# Binding a sheet face on a YhcH/YjgK/YiaL family protein

A broad sheet surface poses two chemical problems at once. Its nonpolar side chains need covering, while exposed backbone groups and charged residues around the rim need polar partners to replace the water they lose. The target here is a YhcH/YjgK/YiaL family protein from Bacteroidota, and the binder is a 73-residue miniprotein. All structures and binding effects described are computed, not measured.

Target sequence: MVTQNPTKNYDSTEWESHKKYIDLQYVISGEEKIAVHPITKLKITKPYDASKDIVNYSGEGNIYTNVPETFFLFFPSDGHRPNITTGGNKADKKIIIKIRYAN

Starting binder: MSEVTDEELERVLSAFFRYYDDPEADGVEEEIPFTSIAGEEEFRRELVRRLGERFRRRGRSAPDVIVSDRVVQ

The starting binder lays two helices across the sheet and pairs a short strand with each side. Each mutant is built from, and compared with, the working design, meaning the best one so far.

## The first strand and the loops

With Gly27Asn in place, the binder is predicted to outperform the starting design. Glycine in this loop only grazes target Met1. Asparagine hydrogen-bonds to the backbone of target Thr3 and Lys94 and rests against Gln4, Asn5 and Lys93. On the binder, Asp26 now reaches target Thr3 and Val28 pairs with the backbone of target Lys94, although Tyr19 and Pro23 lose some packing. The new amide probably ties the target's N-terminal segment to the adjoining strand. This mutant becomes the working design.

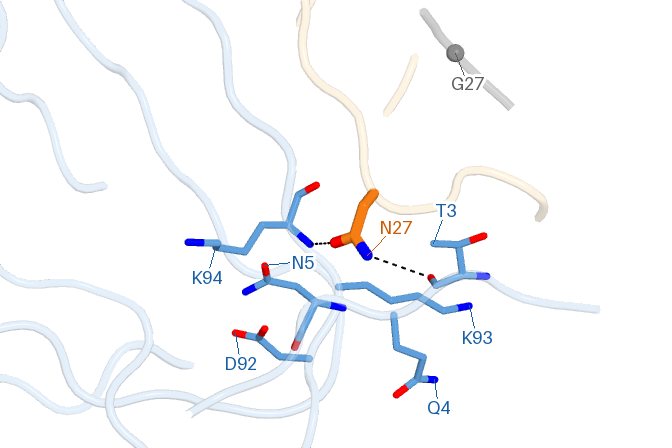
Gly27Asn near target Thr3, Gln4, Asn5 and Lys94, with the old binder overlaid on the new pose (old side chain gray, new one orange, target residues blue). Throughout, dashed lines are the polar contacts of just the one model drawn; the description keeps to bonds found in a majority of the models.

Carrying Ser36Thr, the binder is expected to bind like the working design. Neither residue makes a lasting contact from this loop, so the added methyl group has nothing on the target to cover.

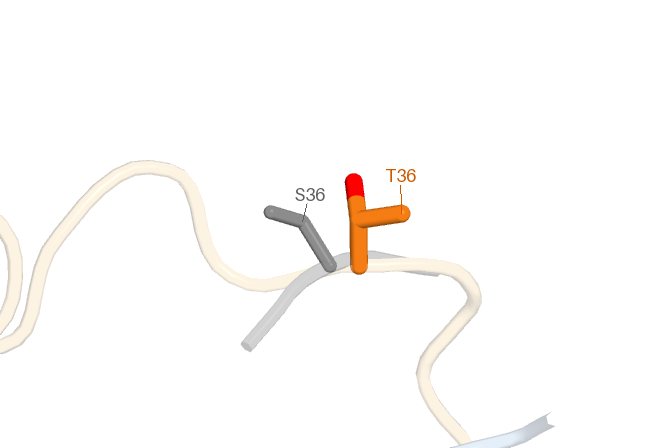
Ser36Thr, with no target residue close enough to draw.

Pro33Asp leaves predicted binding flat. An acid in the first strand might suit nearby target Arg100, but aspartate, like proline, only brushes it. Binder Asp26 loses a hydrogen bond to target Thr3 at no evident cost.

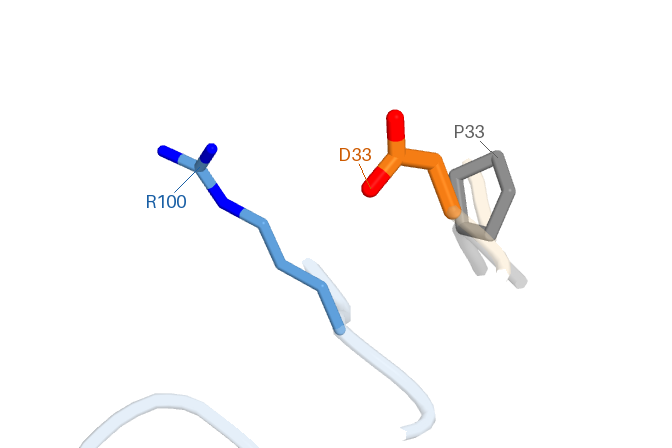
Pro33Asp beside target Arg100.

Asn27Ser/Ile66Met seems neutral for modelled binding. Ser27 gives up asparagine's packing but hydrogen-bonds to the backbone of target Thr3, Asp92 and Lys94, suggesting that another small polar residue can serve. In the second strand, Met66 loses target Thr70 while keeping Tyr64, Phe72 and the backbone pairing with Phe71 and Leu73. Asn27 and Ile66 stay.

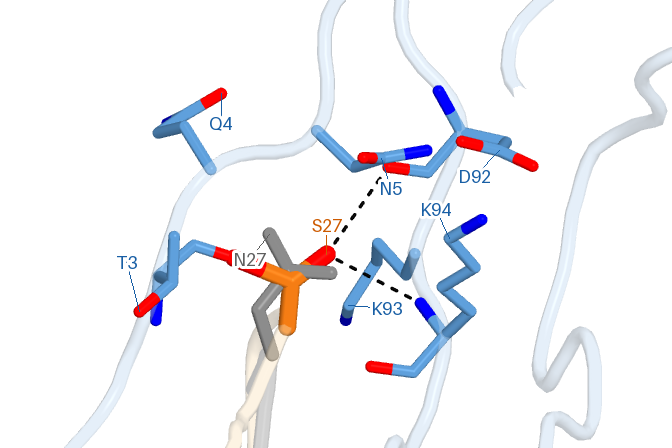
Asn27Ser among target Thr3, Asp92 and Lys94.

Given Asn27Ala/Ser68Glu, the mutant is expected to fall short of the working design. Alanine has no polar side chain, and the loop's hydrogen bonds to target Thr3 and Lys94 disappear. In the loop after the second strand, Glu68 loses serine's hydrogen bond to target Asp78 and brings a like charge near it. Either substitution could account for the decline.

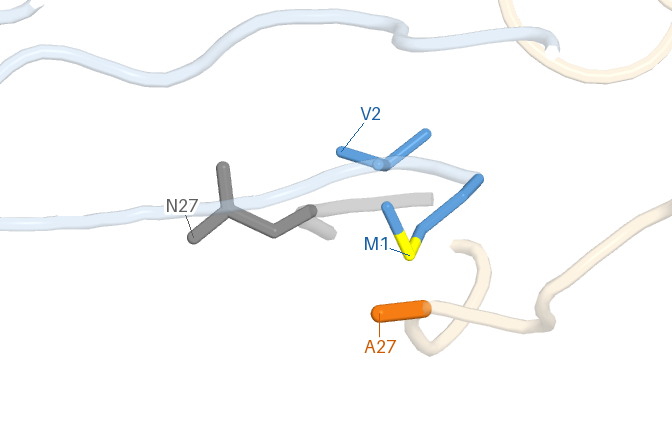
Asn27Ala near target Met1 and Val2, with the old binder overlaid on the new pose.

## The helices and the adjoining rim

With Phe16Arg/Glu30Gln in place, the binder is predicted to underperform the working design by a wide margin. No reliable bound structure emerges, so there are no new contacts to inspect. Phe16 normally projects from the first helix onto target Tyr26, Phe71 and Ile95, while Glu30 pairs through its backbone with target Ile96 and Lys98. Glutamine could make the same backbone bonds, so a charge in the nonpolar patch is the likelier cause, though the two are not tested separately.

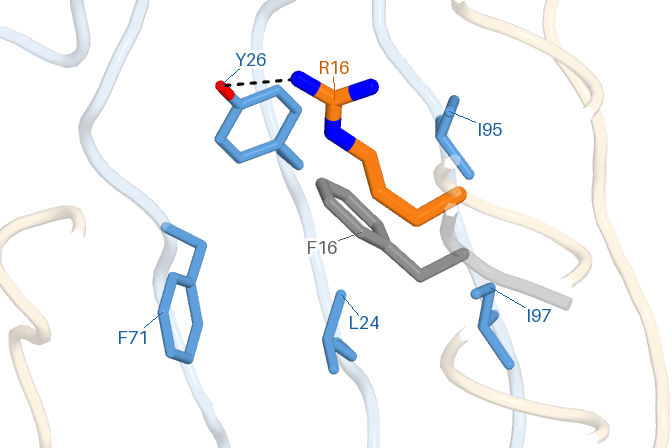
Phe16Arg with target Leu24, Tyr26, Phe71, Ile95 and Ile97.

Carrying Val12Thr/Phe55Lys, the binder has about the same predicted affinity as the working design. Threonine resembles valine in shape and still leans on target Ile99. In the second helix, Lys55 loses phenylalanine's contact with target Tyr26 but stays against Phe71 and forms a salt bridge with target Glu69, as does binder Arg60. Position 55 appears not to require a ring.

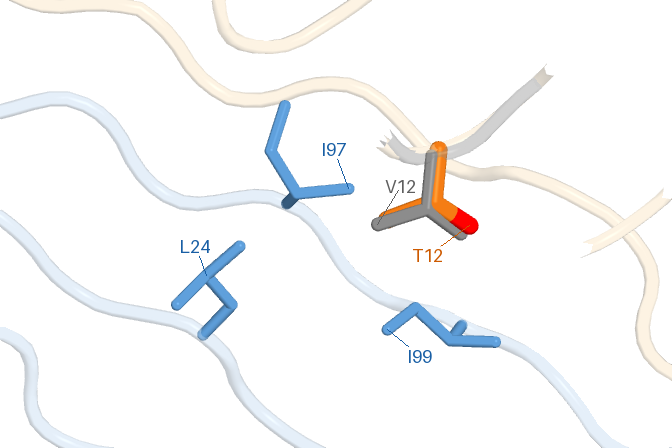
Val12Thr beside target Leu24, Ile97 and Ile99.

Asp26Pro/Glu31Ala brings predicted binding down. Proline lacks both a polar side chain and a backbone NH, and the hydrogen bonds to target Thr3 vanish. Binder Asn27 also loses its hold on the target backbone. Ala31 still touches target Arg100 but cannot make glutamate's salt bridge. Polar contacts are thus lost at both ends of the first strand, and their shares cannot be separated.

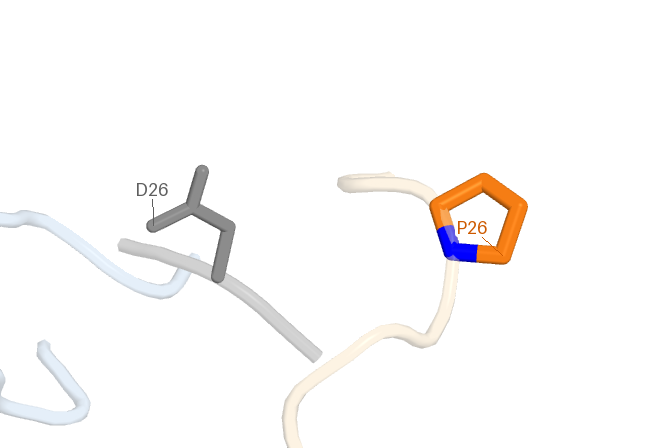
Asp26Pro, with the old binder overlaid on the new pose and no target residue close enough to draw.

Asp26Glu/Phe55Ile seems to help modelled binding. Glu26 gives up aspartate's hydrogen bonds to target Thr3 but still lies against it, and the longer side chain reaches target Lys93 for a salt bridge. Ile55 keeps target Phe71 and releases Tyr26, while binder Val28 gains contact with target Ile95. The salt bridge is a plausible source of the gain, but neither substitution is isolated. Both enter the working design.

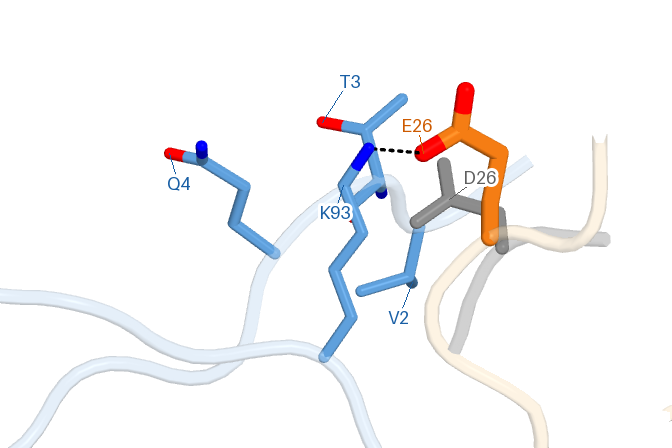
Asp26Glu near target Val2, Thr3, Gln4 and Lys93.

## The target's C-terminal segment and the sheet face

Given Pro33Asp/Ser36Thr, the mutant is expected to equal the working design. Asp33 again only skims target Arg100, and Thr36 comes just within reach of target Tyr101. Binder Phe34 loses a backbone bond to target Ala102 without a clear penalty. Together, these substitutions do no more than each did alone.

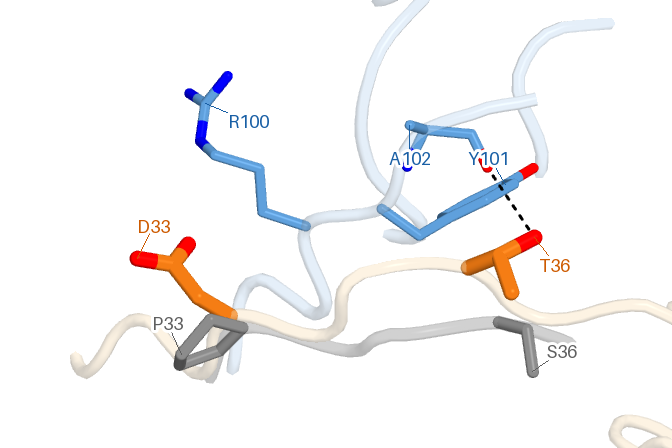
Pro33Asp/Ser36Thr near target Arg100, Tyr101 and Ala102.

With Tyr20Leu/Glu29Asp in place, the binder is predicted to underperform the working design. Binder Tyr20, in the first helix, lies against target Tyr26, whereas leucine contacts Ile95 instead. Glu29 rests on target Ile96 and forms a salt bridge with Lys98, and the shorter aspartate holds neither. The bridge from binder Glu26 to target Lys93 also breaks. Lost aromatic packing and reduced reach may both contribute.

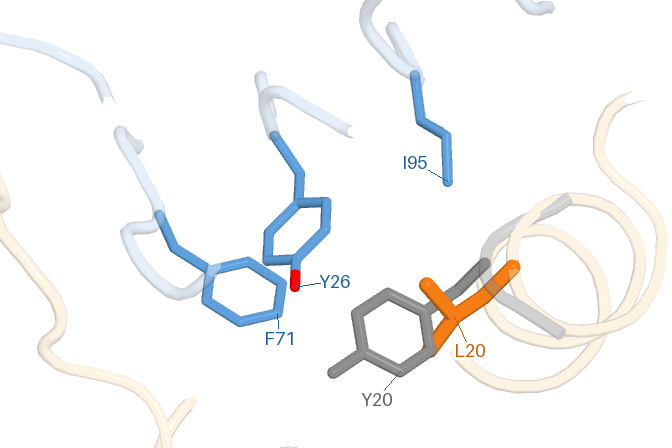
Tyr20Leu with target Tyr26, Phe71 and Ile95.

Carrying Tyr20Val/Thr35Glu, the binder is expected to bind less well than the working design. Valine still touches target Tyr26 but offers less surface, while Glu35 settles against target Ala102, which threonine only grazed. Binder Glu26 again loses target Lys93, and Val28 loses Ile95. Both aliphatic replacements at position 20 accompany a decline, which suggests a preference for the larger ring, although each comes with a second substitution.

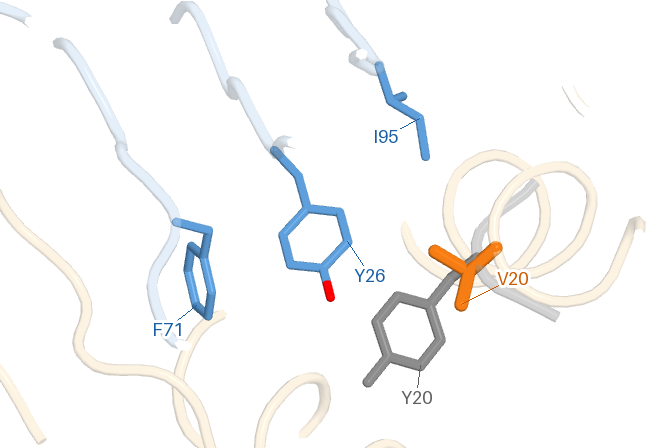
Tyr20Val with target Tyr26, Phe71 and Ile95.

## The polar patches around target Lys93 and Asp78

Glu26Gly/Ser68His leaves predicted binding about level. Glycine removes the salt bridge to target Lys93. His68 preserves serine's hydrogen bond to target Asp78 and adds ring packing against Phe75, while binder Asp69 exchanges its hydrogen bond to target His37 for bonds to Asn62 and Tyr64. A loss at one patch may be offsetting a gain at the other. The working design is unchanged.

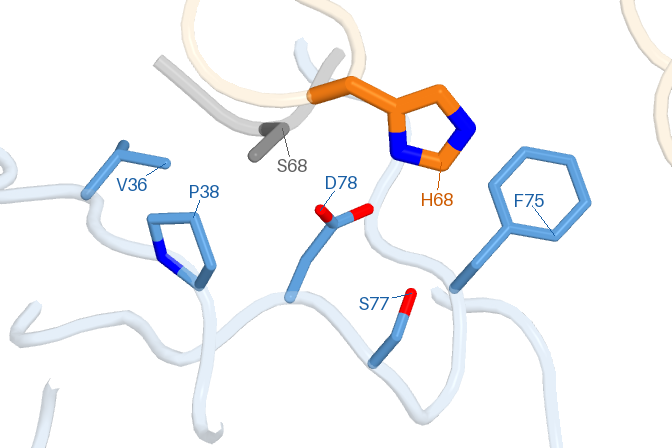
Ser68His near target Phe75, Ser77 and Asp78.

Glu26Gly alone seems to hurt modelled binding. The salt bridge to target Lys93 and the packing on Thr3 give way to glancing contacts, and binder Val28 leaves target Ile95. This supports a real role for Glu26. Because the previous mutant differs only by His68, it also indicates that histidine made up the deficit there.

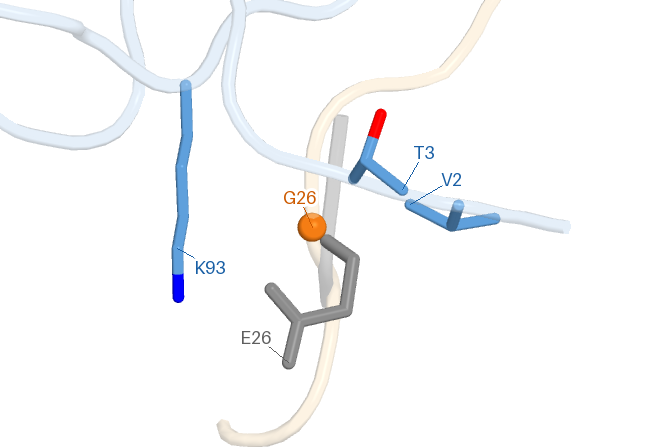
Glu26Gly near target Val2, Thr3 and Lys93.

Given Arg44Val/Ser68Trp, the mutant is expected to fall short of the working design. Val44, in the second helix, retains arginine's contact with target Phe75 and adds Leu73. Trp68 presses against target Asp78 without the hydrogen bond, and binder Glu26 loses its salt bridge. Covering a carboxylate without giving it a partner is usually costly, though valine, a poorer helix former than arginine, may share responsibility.

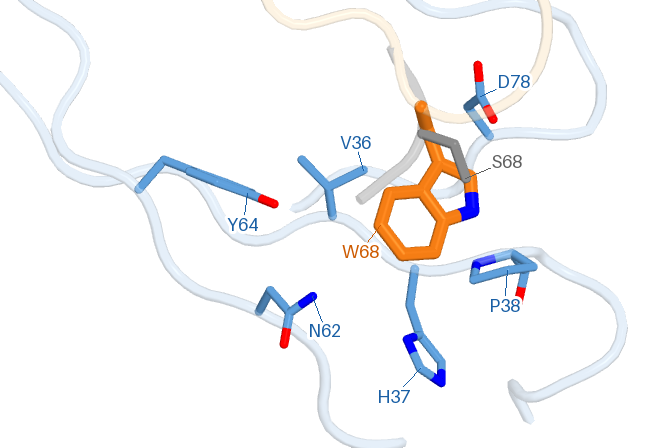
Ser68Trp among target Val36, His37, Asn62, Tyr64 and Asp78.

With Ala15Arg/Ser68His in place, the binder is predicted to outperform the working design. Ala15, in the first helix, only brushes target Ile97, and arginine finds no steady partner, although binder Tyr19 now packs against Ile97. His68 again combines the hydrogen bond to target Asp78 with packing on Phe75, and binder Asp69 again bonds to target Asn62 and Tyr64. The Glu26Gly comparison points to histidine as the main contributor, but an indirect effect of Arg15 remains possible. Both substitutions are carried forward.

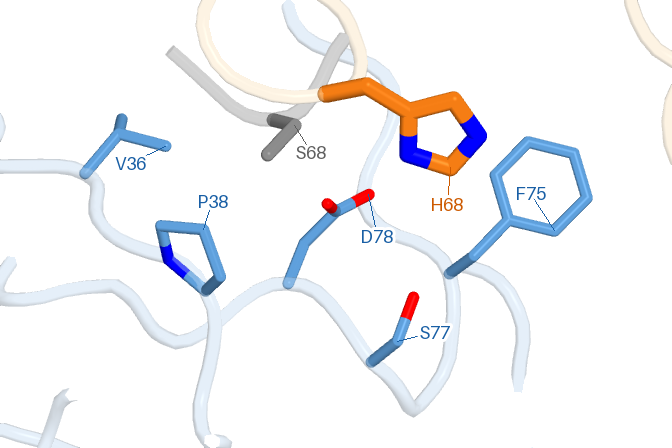
Ser68His with target Val36, Pro38, Phe75 and Asp78.

## The first strand and the loop that follows it

Carrying Glu30Phe/Ile37Thr, the binder is expected to bind far worse than the working design. Phe30 packs against target Ile97 and Ile99, but its backbone pairs with Lys98 and Arg100, where Glu30 paired with Ile96 and Lys98. The strand has slipped out of its former register. Thr37 loses isoleucine's contacts with target Ile22 and Tyr101, binder Phe16 leaves target Phe71, and the Glu26 salt bridge breaks. The ring may draw the strand out of place, though the loss of Ile37 could matter too.

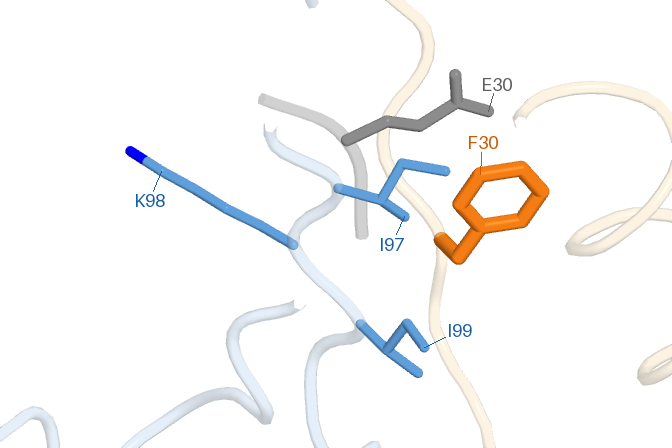
Glu30Phe near target Ile97, Lys98 and Ile99, with the old binder overlaid on the new pose.

Pro33Asp/Thr35Pro leaves predicted binding flat. This time Asp33 does form a salt bridge with target Arg100. Pro35 makes a backbone hydrogen bond to target Ala102, which threonine only skimmed, and binder Ile37 gains one to target Asn103. The added contacts do not explain the level result, although exposed polar bonds often gain little over bonds to water. Neither substitution is kept.

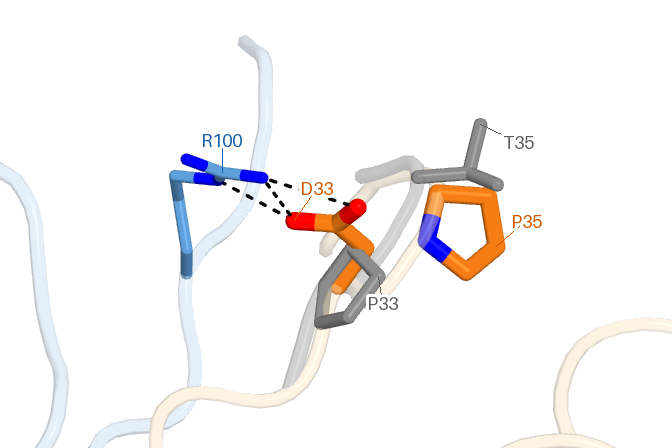
Thr35Pro/Pro33Asp beside target Arg100.

## The whole interface

The best design overall carries Ala15Arg/Asp26Glu/Gly27Asn/Phe55Ile/Ser68His. It is predicted to bind far better than the starting binder, with a confidently modelled interface.

Final binder: MSEVTDEELERVLSRFFRYYDDPEAENVEEEIPFTSIAGEEEFRRELVRRLGERIRRRGRSAPDVIVHDRVVQ

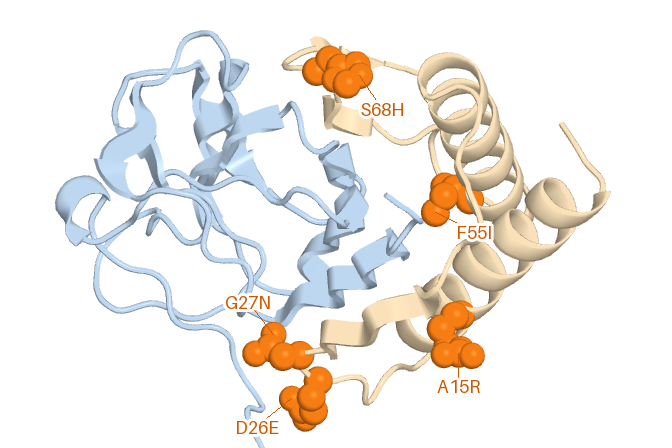
The final complex, with the target pale blue, the binder pale orange and side chains that differ from the start as orange spheres.

The predictions favor a nonpolar center held between two paired strands. Binder residues 28 to 34 run along target Lys94 to Arg100, and residues 64 to 66 along target Glu69 to Leu73. Between them, binder Phe16 and Tyr20 cover the patch around target Tyr26 and Phe71, while Ile37 and Phe43 meet target Ile22. Binder Phe43 and Leu47 also cover target Phe75 and Leu73, a role inferred from structure alone. Positions 33, 35, 36 and 55 appear more permissive.

At the rim, the predictions favor polar side chains of the right reach. Position 27 suits asparagine or serine, which can hydrogen-bond to the target backbone. Glutamates at 26, 29 and 31 meet target Lys93, Lys98 and Arg100, with the clearest evidence for Glu26. Position 68 suits histidine, which partners target Asp78 while packing on Phe75.

Glycine at 26 is disfavored on its own. Paired substitutions also argue, less directly, against a charge at 16, small aliphatic residues at 20, proline at 26, alanine at 27, and glutamate or tryptophan at 68. Above all, the predictions favor keeping the nonpolar center intact and the first strand in register.